The difficulty of this site lies in its mixture of surfaces. Greasy side chains from helices, strands and loops form a patch that rewards shape and hydrophobic contact, while serines and acidic residues around it demand hydrogen bonds or compatible charge. A binder must cover the first without stranding polar groups, and satisfy the second without bringing in the wrong charge.

The target is a CoA pyrophosphatase from Gammaproteobacteria, and the sequence shown may be one domain of it. The binder is a nanobody of 116 residues. Both are numbered sequentially along the chains below, not by an antibody scheme.

Target sequence: MNRLLWQAVEEALAFAGDAYSFKGDFPQQAAVLVLITDEVSPQVIYTLRAKHLNQHAGEVCFPGGKWELQDSSLLATALRETHEEIGLSSSMIDILGILPARATRSGAMVQPFVGKIPADCRFTLNHHELQDLFTVPLAAFRQGLQVRTDIFEHNGARLRMPAYVYKGFEIWGFTAGVTSELLSLLHSLPIHTG

Starting nanobody: EVQLVESGGGQVETGGSLRLSCQASGSISRIHLMAWFRQRPGKEREFVATIFIRGGSTTYGSSVKGRFTISRDNAKSTVYLQMNSLKPEDTAVYYCYAESNKGASWGQGTQVTVSS

Backbone model:
């Protein structure tokens, strides 16, 4: 556990996000949790979506999902979906801040929240939603996991996105974009390699 | 459950300032964020500002950005809304909000009236 690292992360996130909508009044709103473990070599949590799903089947994602009318906020959406998907109680999560909202290829506007969790958290996967859950050390991204640059067109704009591979898992698209944003914020921070 | 008590509302002239306070009690160690909403006459409740309790990150509604500042005092379990350059359009009941692991909690509201 590195108290100075977490203070620096919290300070970096204080300047990251600028807009936050509590209401789900966009046609396709969603929220995800970028969960980072509190340990010497922090790990980022990813899920692999089940192949039978209508959207993003077999894709690597952060825990999270679509806003529903009963959700009090997009944070409530992220916490509810995370609990449903990986069994992680919101009482185990310290929400540190947000990253900029981004659209997915399906047109959903997604709000990422960044959370800190204990290193010894246990997960219970919902296999109706997920094939798998894996973690990637933050230090591994700094050592070079990018295998390509993808080009996507969205609303007439061309977007360049990294794609990463770790232990056979491919992180691309929206998830890679959020990952890249996180890494950019943390660029100069001390991250212990192990 | 989280209980929220607002204070600091009142009457002020256009261009003036007010500071609202919201004190949280109950299961406050599990609050992820606190926020201010307002309900203007004849309108639905709308977002004003939020602060993430752990990280301190803030966001603002477009109509108040640059004029209002949300801040926190975690030792007192209190958030504040400093409202400057007030306009008649800011007249509303202001509600404190908290998001915890048990969902949303709302205060009873405090009236702010900005006279021309």
């Amino acid at each position: 556990m590195n108290r100075l690292l977490w203070q620096a992360v919290e300070e970096a996130l204080a300047f990251a996000g600028d807009a936050y909508s509590f209401k789900g009044d966009f046609p396709q709103q969603a929220a995800v949790l970028v969960l980072i473990t509190d340990e010497v070599s922090p790990q980022v949590i990813y899920t692999l979506r089940a192949k039978h799903l209508n959207q993003h089947a077999g894709e690597v994602c952060f825990p999270g999902g679509k806003w529903e009318l009963q959700d009090s906020s997009l944070l409530a959406t992220a916490l509810r979906e995370t609990h449903e998907e990986i069994g992680l109680s919101s009482s185990m999560i310290d929400i540190l801040g947000i990253l900029p909202a981004r659209a997915t290829r399906s047109g959903a506007m997604v709000q990422p929240f960044v959370g800190k969790i204990p290193a010894d958290c246990r997960f219970t996967l919902n296999h109706h939603e997920l094939q798998d859950l894996f973690t990637v050390p933050l230090a591994a991204f700094r050592q070079g996991l990018q295998v390509r640059t993808d080009i996507f067109e969205h609303n007439g704009a061309r977007l360049r996105m990294p794609a990463y591979v770790y232990k056979g898992f491919e992180i691309w698209g929206f998830t890679a974009g959020v990952t890249s944003e996180l890494l950019s914020l943390l660029h100069s921070l001390p991250i212990h390699t192990g | 459950e989280v209980q929220l008590v607002e204070s600091g509302g009142g009457q002020v002239e256009t261009g003036g300032s007010l500071r609202l306070s919201c004190q949280a009690s109950g299961s406050i160690s599990r609050i992820h964020l606190m926020a201010w909403f307002r309900q203007r006459p004849g309108k639905e409740r709308e977002f004003v500002a939020t602060i993430f309790i752990r990280g301190g990150s803030t966001t603002y509604g477009s109509s108040v950005k640059g004029r209002f500042t949300i801040s926190r005092d975690n030792a007192k379990s209190t958030v504040y809304l400093q409202m400057n350059s007030l306009k008649p359009e800011d007249t509303a009941v202001y509600y404190c909000y908290a998001e915890s692991n048990k969902g949303a909690s709302w205060g009873q509201g405090t009236q702010v009236t900005v006279s021309s």

The structures and binding effects described here are all computed, plausible estimates at best, and none was measured.

In the starting model, binder residues F37, F47 and Y97 met target F22, L33 lay against F22 and L75, and H32 against L75 and I95. From CDR2, F52 reached I95, G97, I98 and F113, while R54 formed a salt bridge with E10. In CDR3, E99 hydrogen-bonded to S72 and S73. Each variant below was compared with the working design, and its mutations were carried forward only if it ranked higher.

## Variant 1: T50L and S57E

Both positions belong to CDR2. T50 made slight contact with target Y20 and F22, and S57 grazed L13, A14, L96, G97 and I98. The double variant scored far below the working design, and neither new side chain could be placed reliably. A negative charge at 57, facing mostly nonpolar neighbours, is a likely contributor, but the two mutations were not separated.

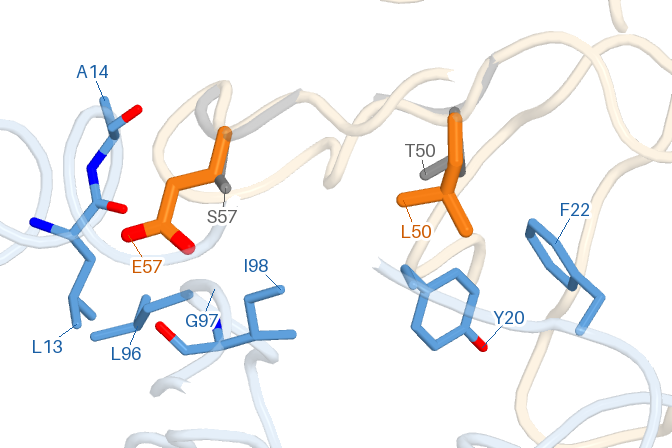
T50L and S57E laid onto the earlier pose, with the old side chains in gray, the new ones in orange and target residues L13, A14, Y20, F22, L96, G97 and I98 in blue. Here and below, any dashes link polar atoms that lie close in one sampled model; only those that persist from model to model count as bonds in the text.

## Variant 2: S57V

S57 was changed again, this time alone, from the same light contacts. Predicted binding was about the same, so serine stayed. V57 settled against L13 and A14. Valine suits these nonpolar neighbours, but its contacts were also fewer, which may be why nothing was gained overall.

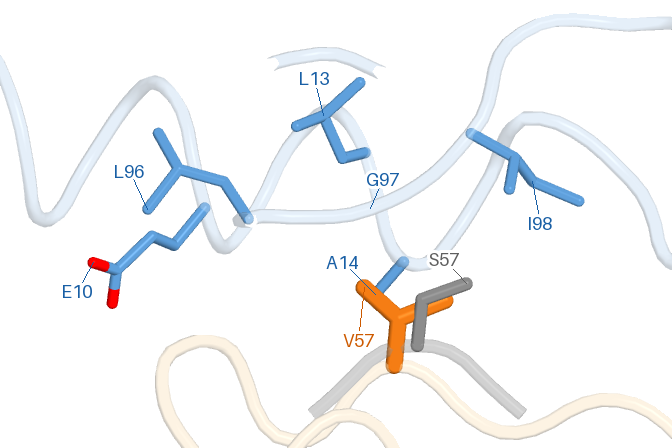
S57V beside target residues E10, L13, A14, L96, G97 and I98.

## Variant 3: Y97F

Y97, in CDR3, lay against target F22. The mutation removes only its hydroxyl group. This variant ranked higher than the working design, and F97 was carried forward. The contact with F22 remained. Phenylalanine probably suits this greasy neighbour better because it brings no polar group that needs a partner.

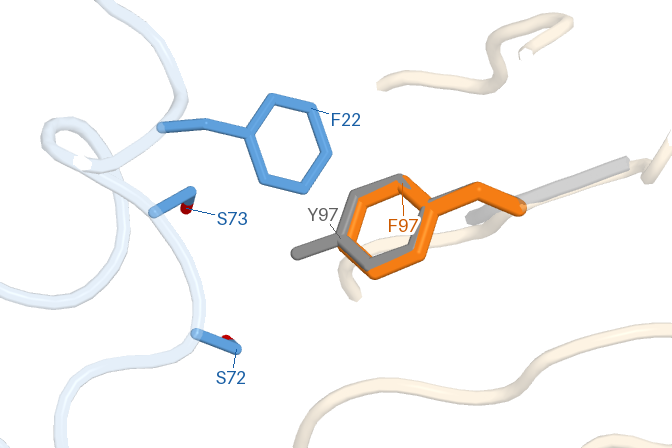
Y97F beside target residues F22, S72 and S73.

## Variant 4: N101H

N101, also in CDR3, touched target S90 and S91 only lightly. With histidine there, predicted binding was far weaker, and the model gave no dependable position for H101. Histidine is bulkier than asparagine and may have fitted poorly in this version of the interface, though the contacts do not settle the matter.

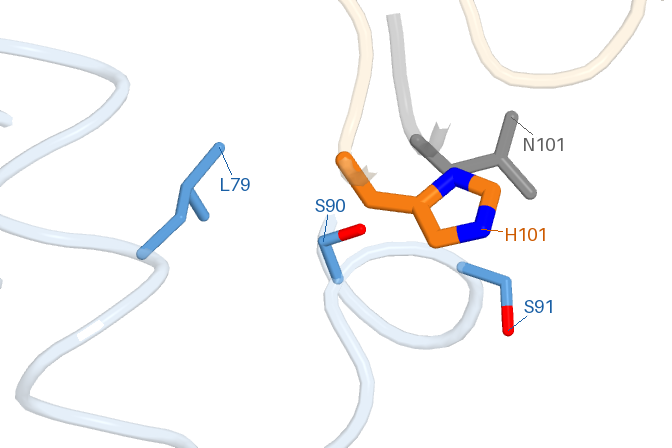
N101H laid onto the earlier pose, beside target residues L79, S90 and S91.

## Variant 5: F52T

F52 in CDR2 covered target I95, G97, I98 and F113, one of the broadest contacts in the interface. Threonine is smaller, partly polar and not aromatic. The variant ranked far lower, with T52 left without a trustworthy placement. The likely reason is the loss of a large hydrophobic surface that threonine cannot replace.

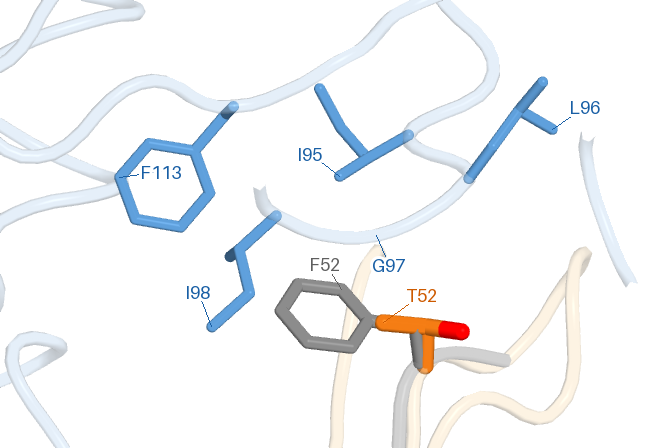
F52T laid onto the earlier pose, beside target residues I95, L96, G97, I98 and F113.

## Variant 6: F97S

Here the newly installed F97, resting on target F22, was exchanged for a small polar serine. The score fell far below that of the working design, and the modelled position of S97 was not reliable. Serine offers little hydrophobic surface to F22, which probably accounts for much of the loss.

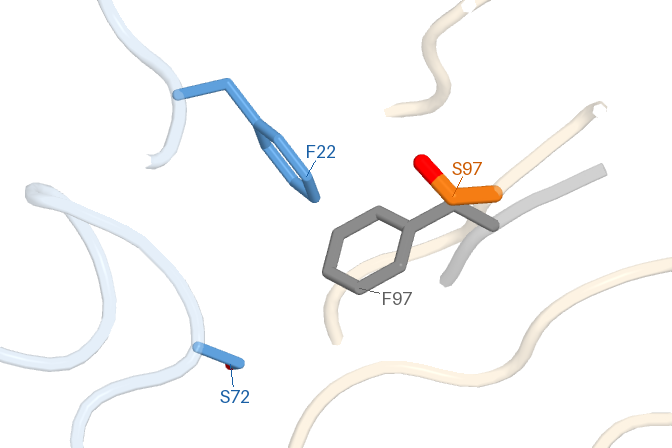
F97S beside target residues F22 and S72.

## Variant 7: L33I

L33 sits in CDR1 and, in the working design, lay against target L75. Isoleucine has the same size and greasiness but branches closer to the backbone. Predicted binding was nonetheless far weaker. I33 kept its contact with L75 and added one with Y20, so the contacts do not explain the drop; the different side-chain shape may matter.

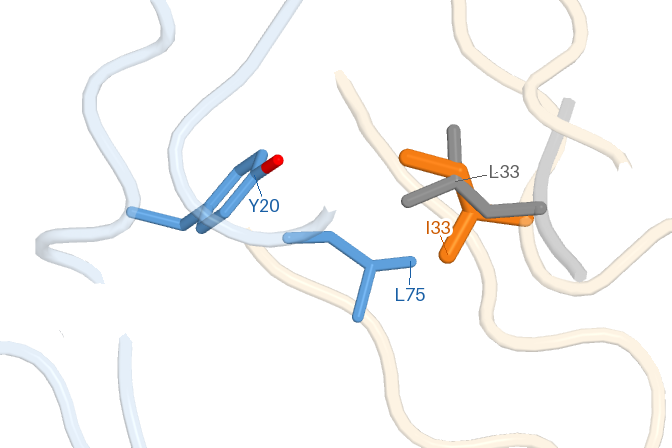
L33I beside target residues Y20 and L75.

## Variant 8: F52W and S57T

Two CDR2 positions changed together. F52 still covered I95, G97, I98 and F113 of the target, and S57 brushed L13, A14, L96 and G97. The pair ranked far below the working design, with neither W52 nor T57 confidently positioned. Tryptophan's extra bulk may have been hard to accommodate, but no variant isolates it from S57T.

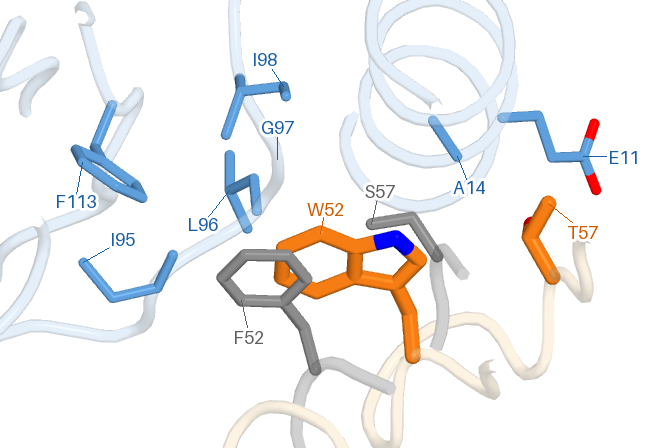
F52W and S57T beside target residues E11, A14, I95, L96, G97, I98 and F113.

## Variant 9: L33Y

L33 again began in contact with target L75. Tyrosine brings a larger, aromatic side chain with a polar tip. The variant scored far lower, and Y33 had no well-defined place in the model. The added size, the hydroxyl group or both may be poorly tolerated where leucine had met a nonpolar partner.

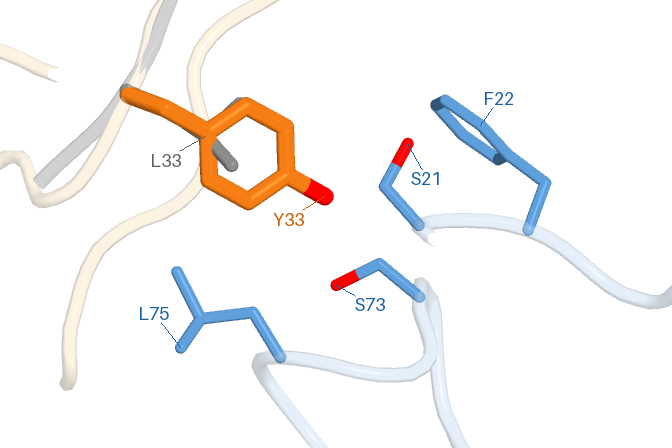
L33Y laid onto the earlier pose, beside target residues S21, F22, S73 and L75.

## Variant 10: R30G

R30 in CDR1 reached the target only through a faint contact with S91. Glycine removes the whole side chain and its positive charge. Predicted binding was stronger, and G30 joined the working design. G30 itself had no lasting contact, but elsewhere F52 gained L96, S57 gained A14 and T59 gained I98. Losing a long, charged side chain that contributed little may have let the nonpolar contacts improve.

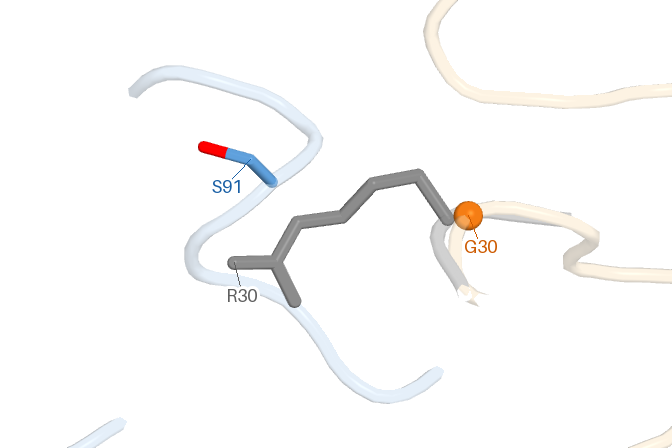
R30G beside target residue S91.

## Variant 11: F97L and N101R

Both mutations fall in CDR3. F97 rested on target F22, while N101 now hydrogen-bonded to S90 and also touched S91. The double variant ranked far lower, and neither replacement was placed with confidence. Leucine is greasy but not aromatic, and arginine is long and charged; either change could be responsible, and the pair cannot say which.

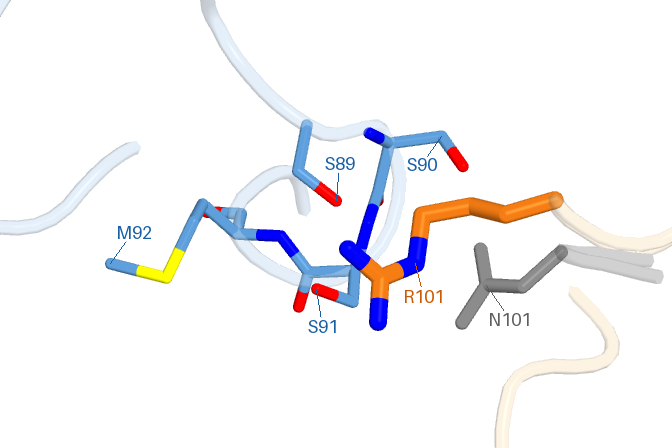
N101R, from the variant that also carries F97L, laid onto the earlier pose beside target residues S89, S90, S91 and M92.

## Variant 12: H32F and N101D

H32 in CDR1 lay against target L75 and I95, and N101 kept its hydrogen bond to S90 and its contact with S91. With both replaced, the score was far below that of the working design, and the positions of F32 and D101 were uncertain. Phenylalanine should suit greasy neighbours, so the negative charge of D101 is a possible culprit, but the two effects remain entangled.

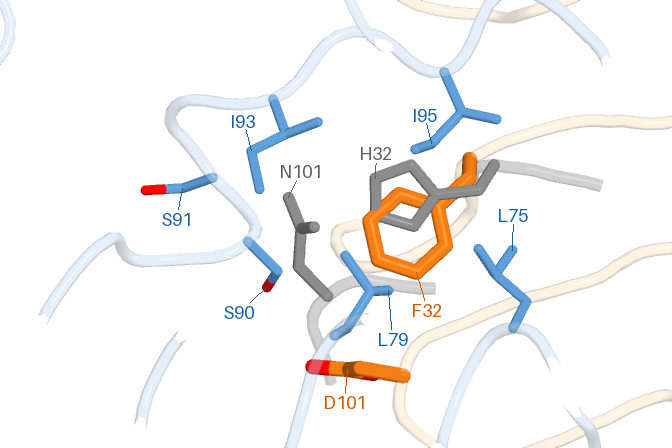
H32F and N101D beside target residues L75, L79, S90, S91, I93 and I95.

## Variant 13: E99P

E99, in CDR3, hydrogen-bonded to target S72 and S73 and touched L75. Proline cannot reproduce those side-chain hydrogen bonds. Predicted binding was far weaker, and P99 could not be located reliably. Loss of the polar link to the two serines is the simplest explanation.

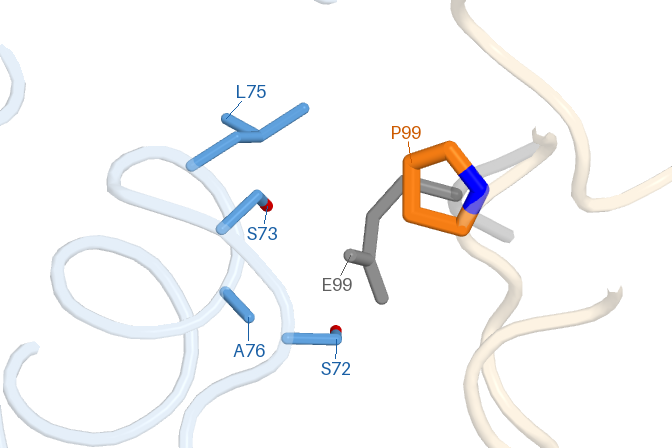
E99P laid onto the earlier pose, beside target residues S72, S73, L75 and A76.

## Variant 14: E99Q

The same glutamate, with the same partners, was replaced by glutamine, which is nearly identical in size and can still hydrogen-bond but carries no charge. The variant ranked far lower, again without a dependable position for the new residue. This suggests that the negative charge itself helps at the serine pair.

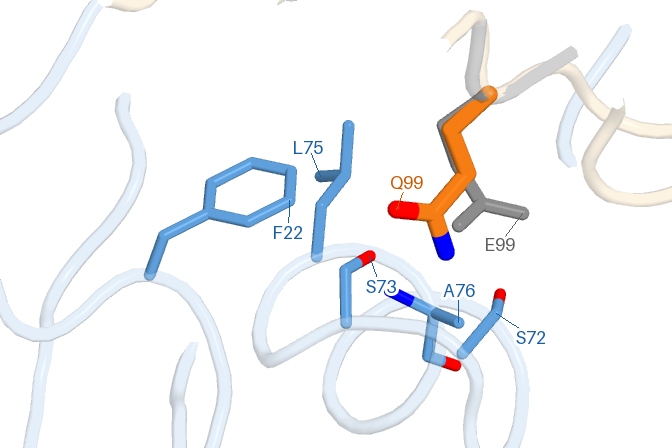
E99Q laid onto the earlier pose, beside target residues F22, S72, S73, L75 and A76.

## Variant 15: F97A

Alanine cut F97, still resting on target F22, back to a single methyl group. The result was a far lower score. A97 still touched F22 and binder W106 joined it there, but F47 lost its contact with F22 and N101 lost S91. The small side chain probably leaves too little surface against F22.

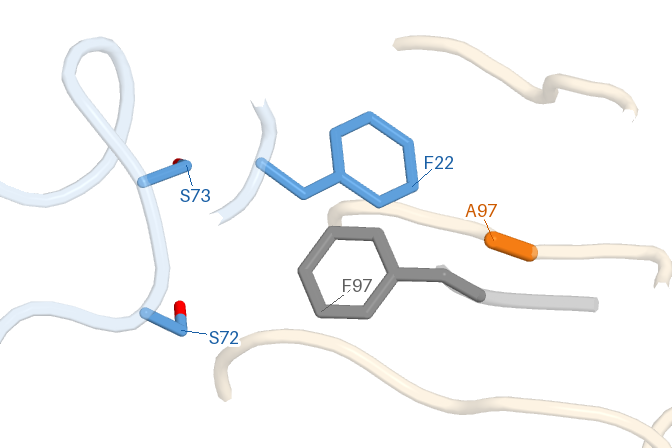
F97A beside target residues F22, S72 and S73.

## Variant 16: S57A and N101H

S57 now touched target A14, and its side chain hydrogen-bonded to the backbone of L96. N101 hydrogen-bonded to S90 and touched S91. Changed together, they ranked higher than the working design, and both A57 and H101 were carried forward. A57 kept A14 but gave up the hydrogen bond; H101 kept both serines, bonding to S90 through its own backbone. Alanine's nonpolar character may suit A14, but the gain belongs to the pair.

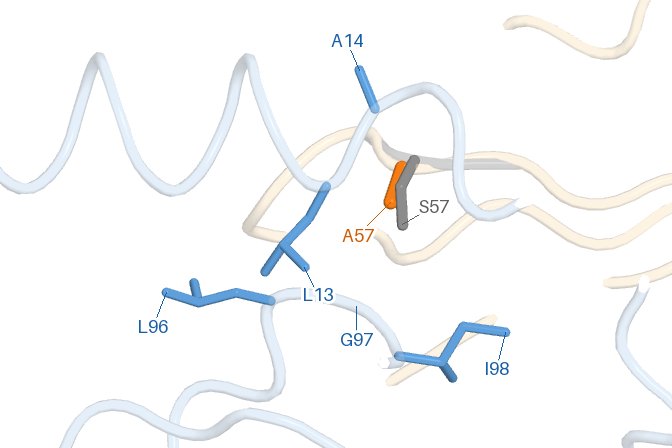
S57A, from the variant that also carries N101H, beside target residues L13, A14, L96, G97 and I98.

## Variant 17: F97Y and A104P

F97 held its place on target F22, and A104, also in CDR3, lightly touched S72. With both changed, predicted binding was weaker. Y97 kept F22 and gained a hydrogen bond to S72, and P104 also lay against S72. The added contacts evidently did not compensate; the returning hydroxyl may carry a cost, though proline's rigidity could equally contribute.

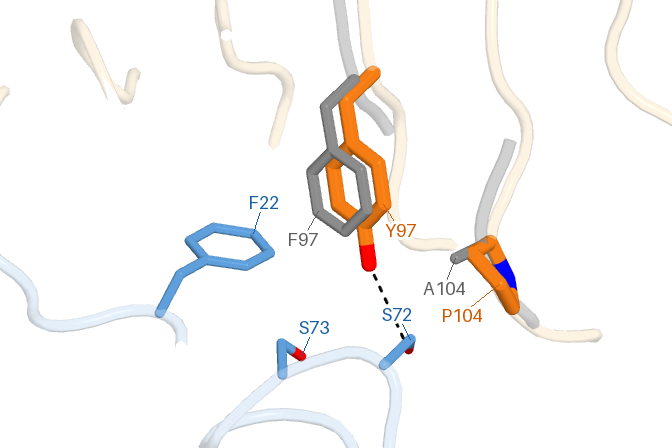
F97Y and A104P beside target residues F22, S72 and S73.

## Variant 18: L33P

L33 still lay against target L75 when proline replaced it. The variant scored far below the working design, and P33 had no reliable position. Proline is smaller than leucine and restricts the backbone, either of which could disturb this contact.

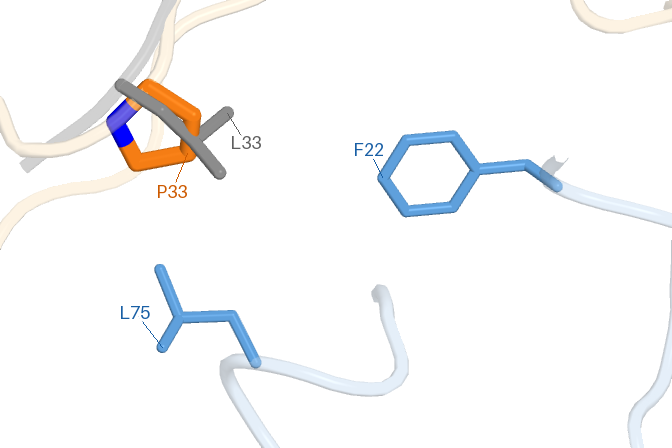
L33P beside target residues F22 and L75.

## The final design

The best design overall was the one reached with S57A and N101H. It carries four mutations relative to the start, R30G, S57A, Y97F and N101H, and ranked far above it, with a predicted interface of moderate confidence.

Final nanobody: EVQLVESGGGQVETGGSLRLSCQASGSISGIHLMAWFRQRPGKEREFVATIFIRGGATTYGSSVKGRFTISRDNAKSTVYLQMNSLKPEDTAVYYCFAESHKGASWGQGTQVTVSS

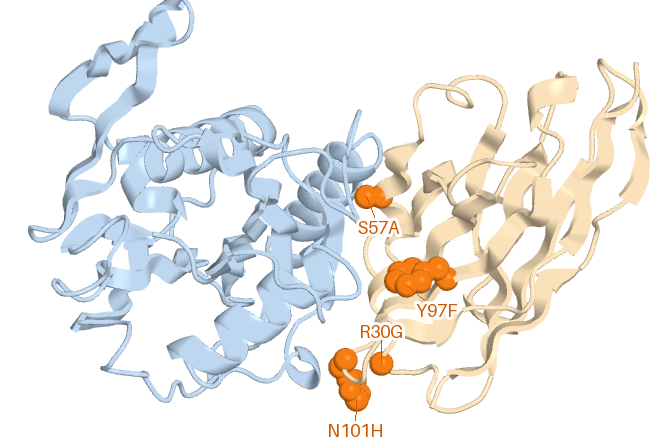
The whole final complex, with the target in pale blue, the binder in pale orange and the side chains that differ from the start shown as orange spheres.

## What this target wants from a binder

The predictions favor a hydrophobic core with a few well-placed polar contacts. Position 97 wants phenylalanine against F22: serine and alanine fared far worse, and tyrosine ranked lower in both comparisons, although one also included A104P. Position 33 wants leucine against L75, since isoleucine, tyrosine and proline all failed badly. Position 52 wants a large hydrophobic side chain across I95 to I98 and F113; threonine was far too little, while the case against tryptophan is clouded by S57T.

Position 99 wants glutamate facing S72 and S73, as neither proline nor uncharged glutamine served. Position 30 favors glycine over an arginine that did little. At 57, valine was neutral and alanine succeeded alongside N101H, while glutamate and threonine appeared only in failed pairs. Position 101 depends on context: histidine failed early but was accepted later, with G30 in place and S57A beside it. Arginine and aspartate there, like phenylalanine at 32, were tried only in company, so doubt remains.

F37 and F47, which meet F22, and R54, which pairs with D94 in the final model, were never varied; keeping them is prudent but untested. Above all, the predictions advise against shrinking the side chains that cover the greasy patch, or neutralizing the glutamate that faces the serines.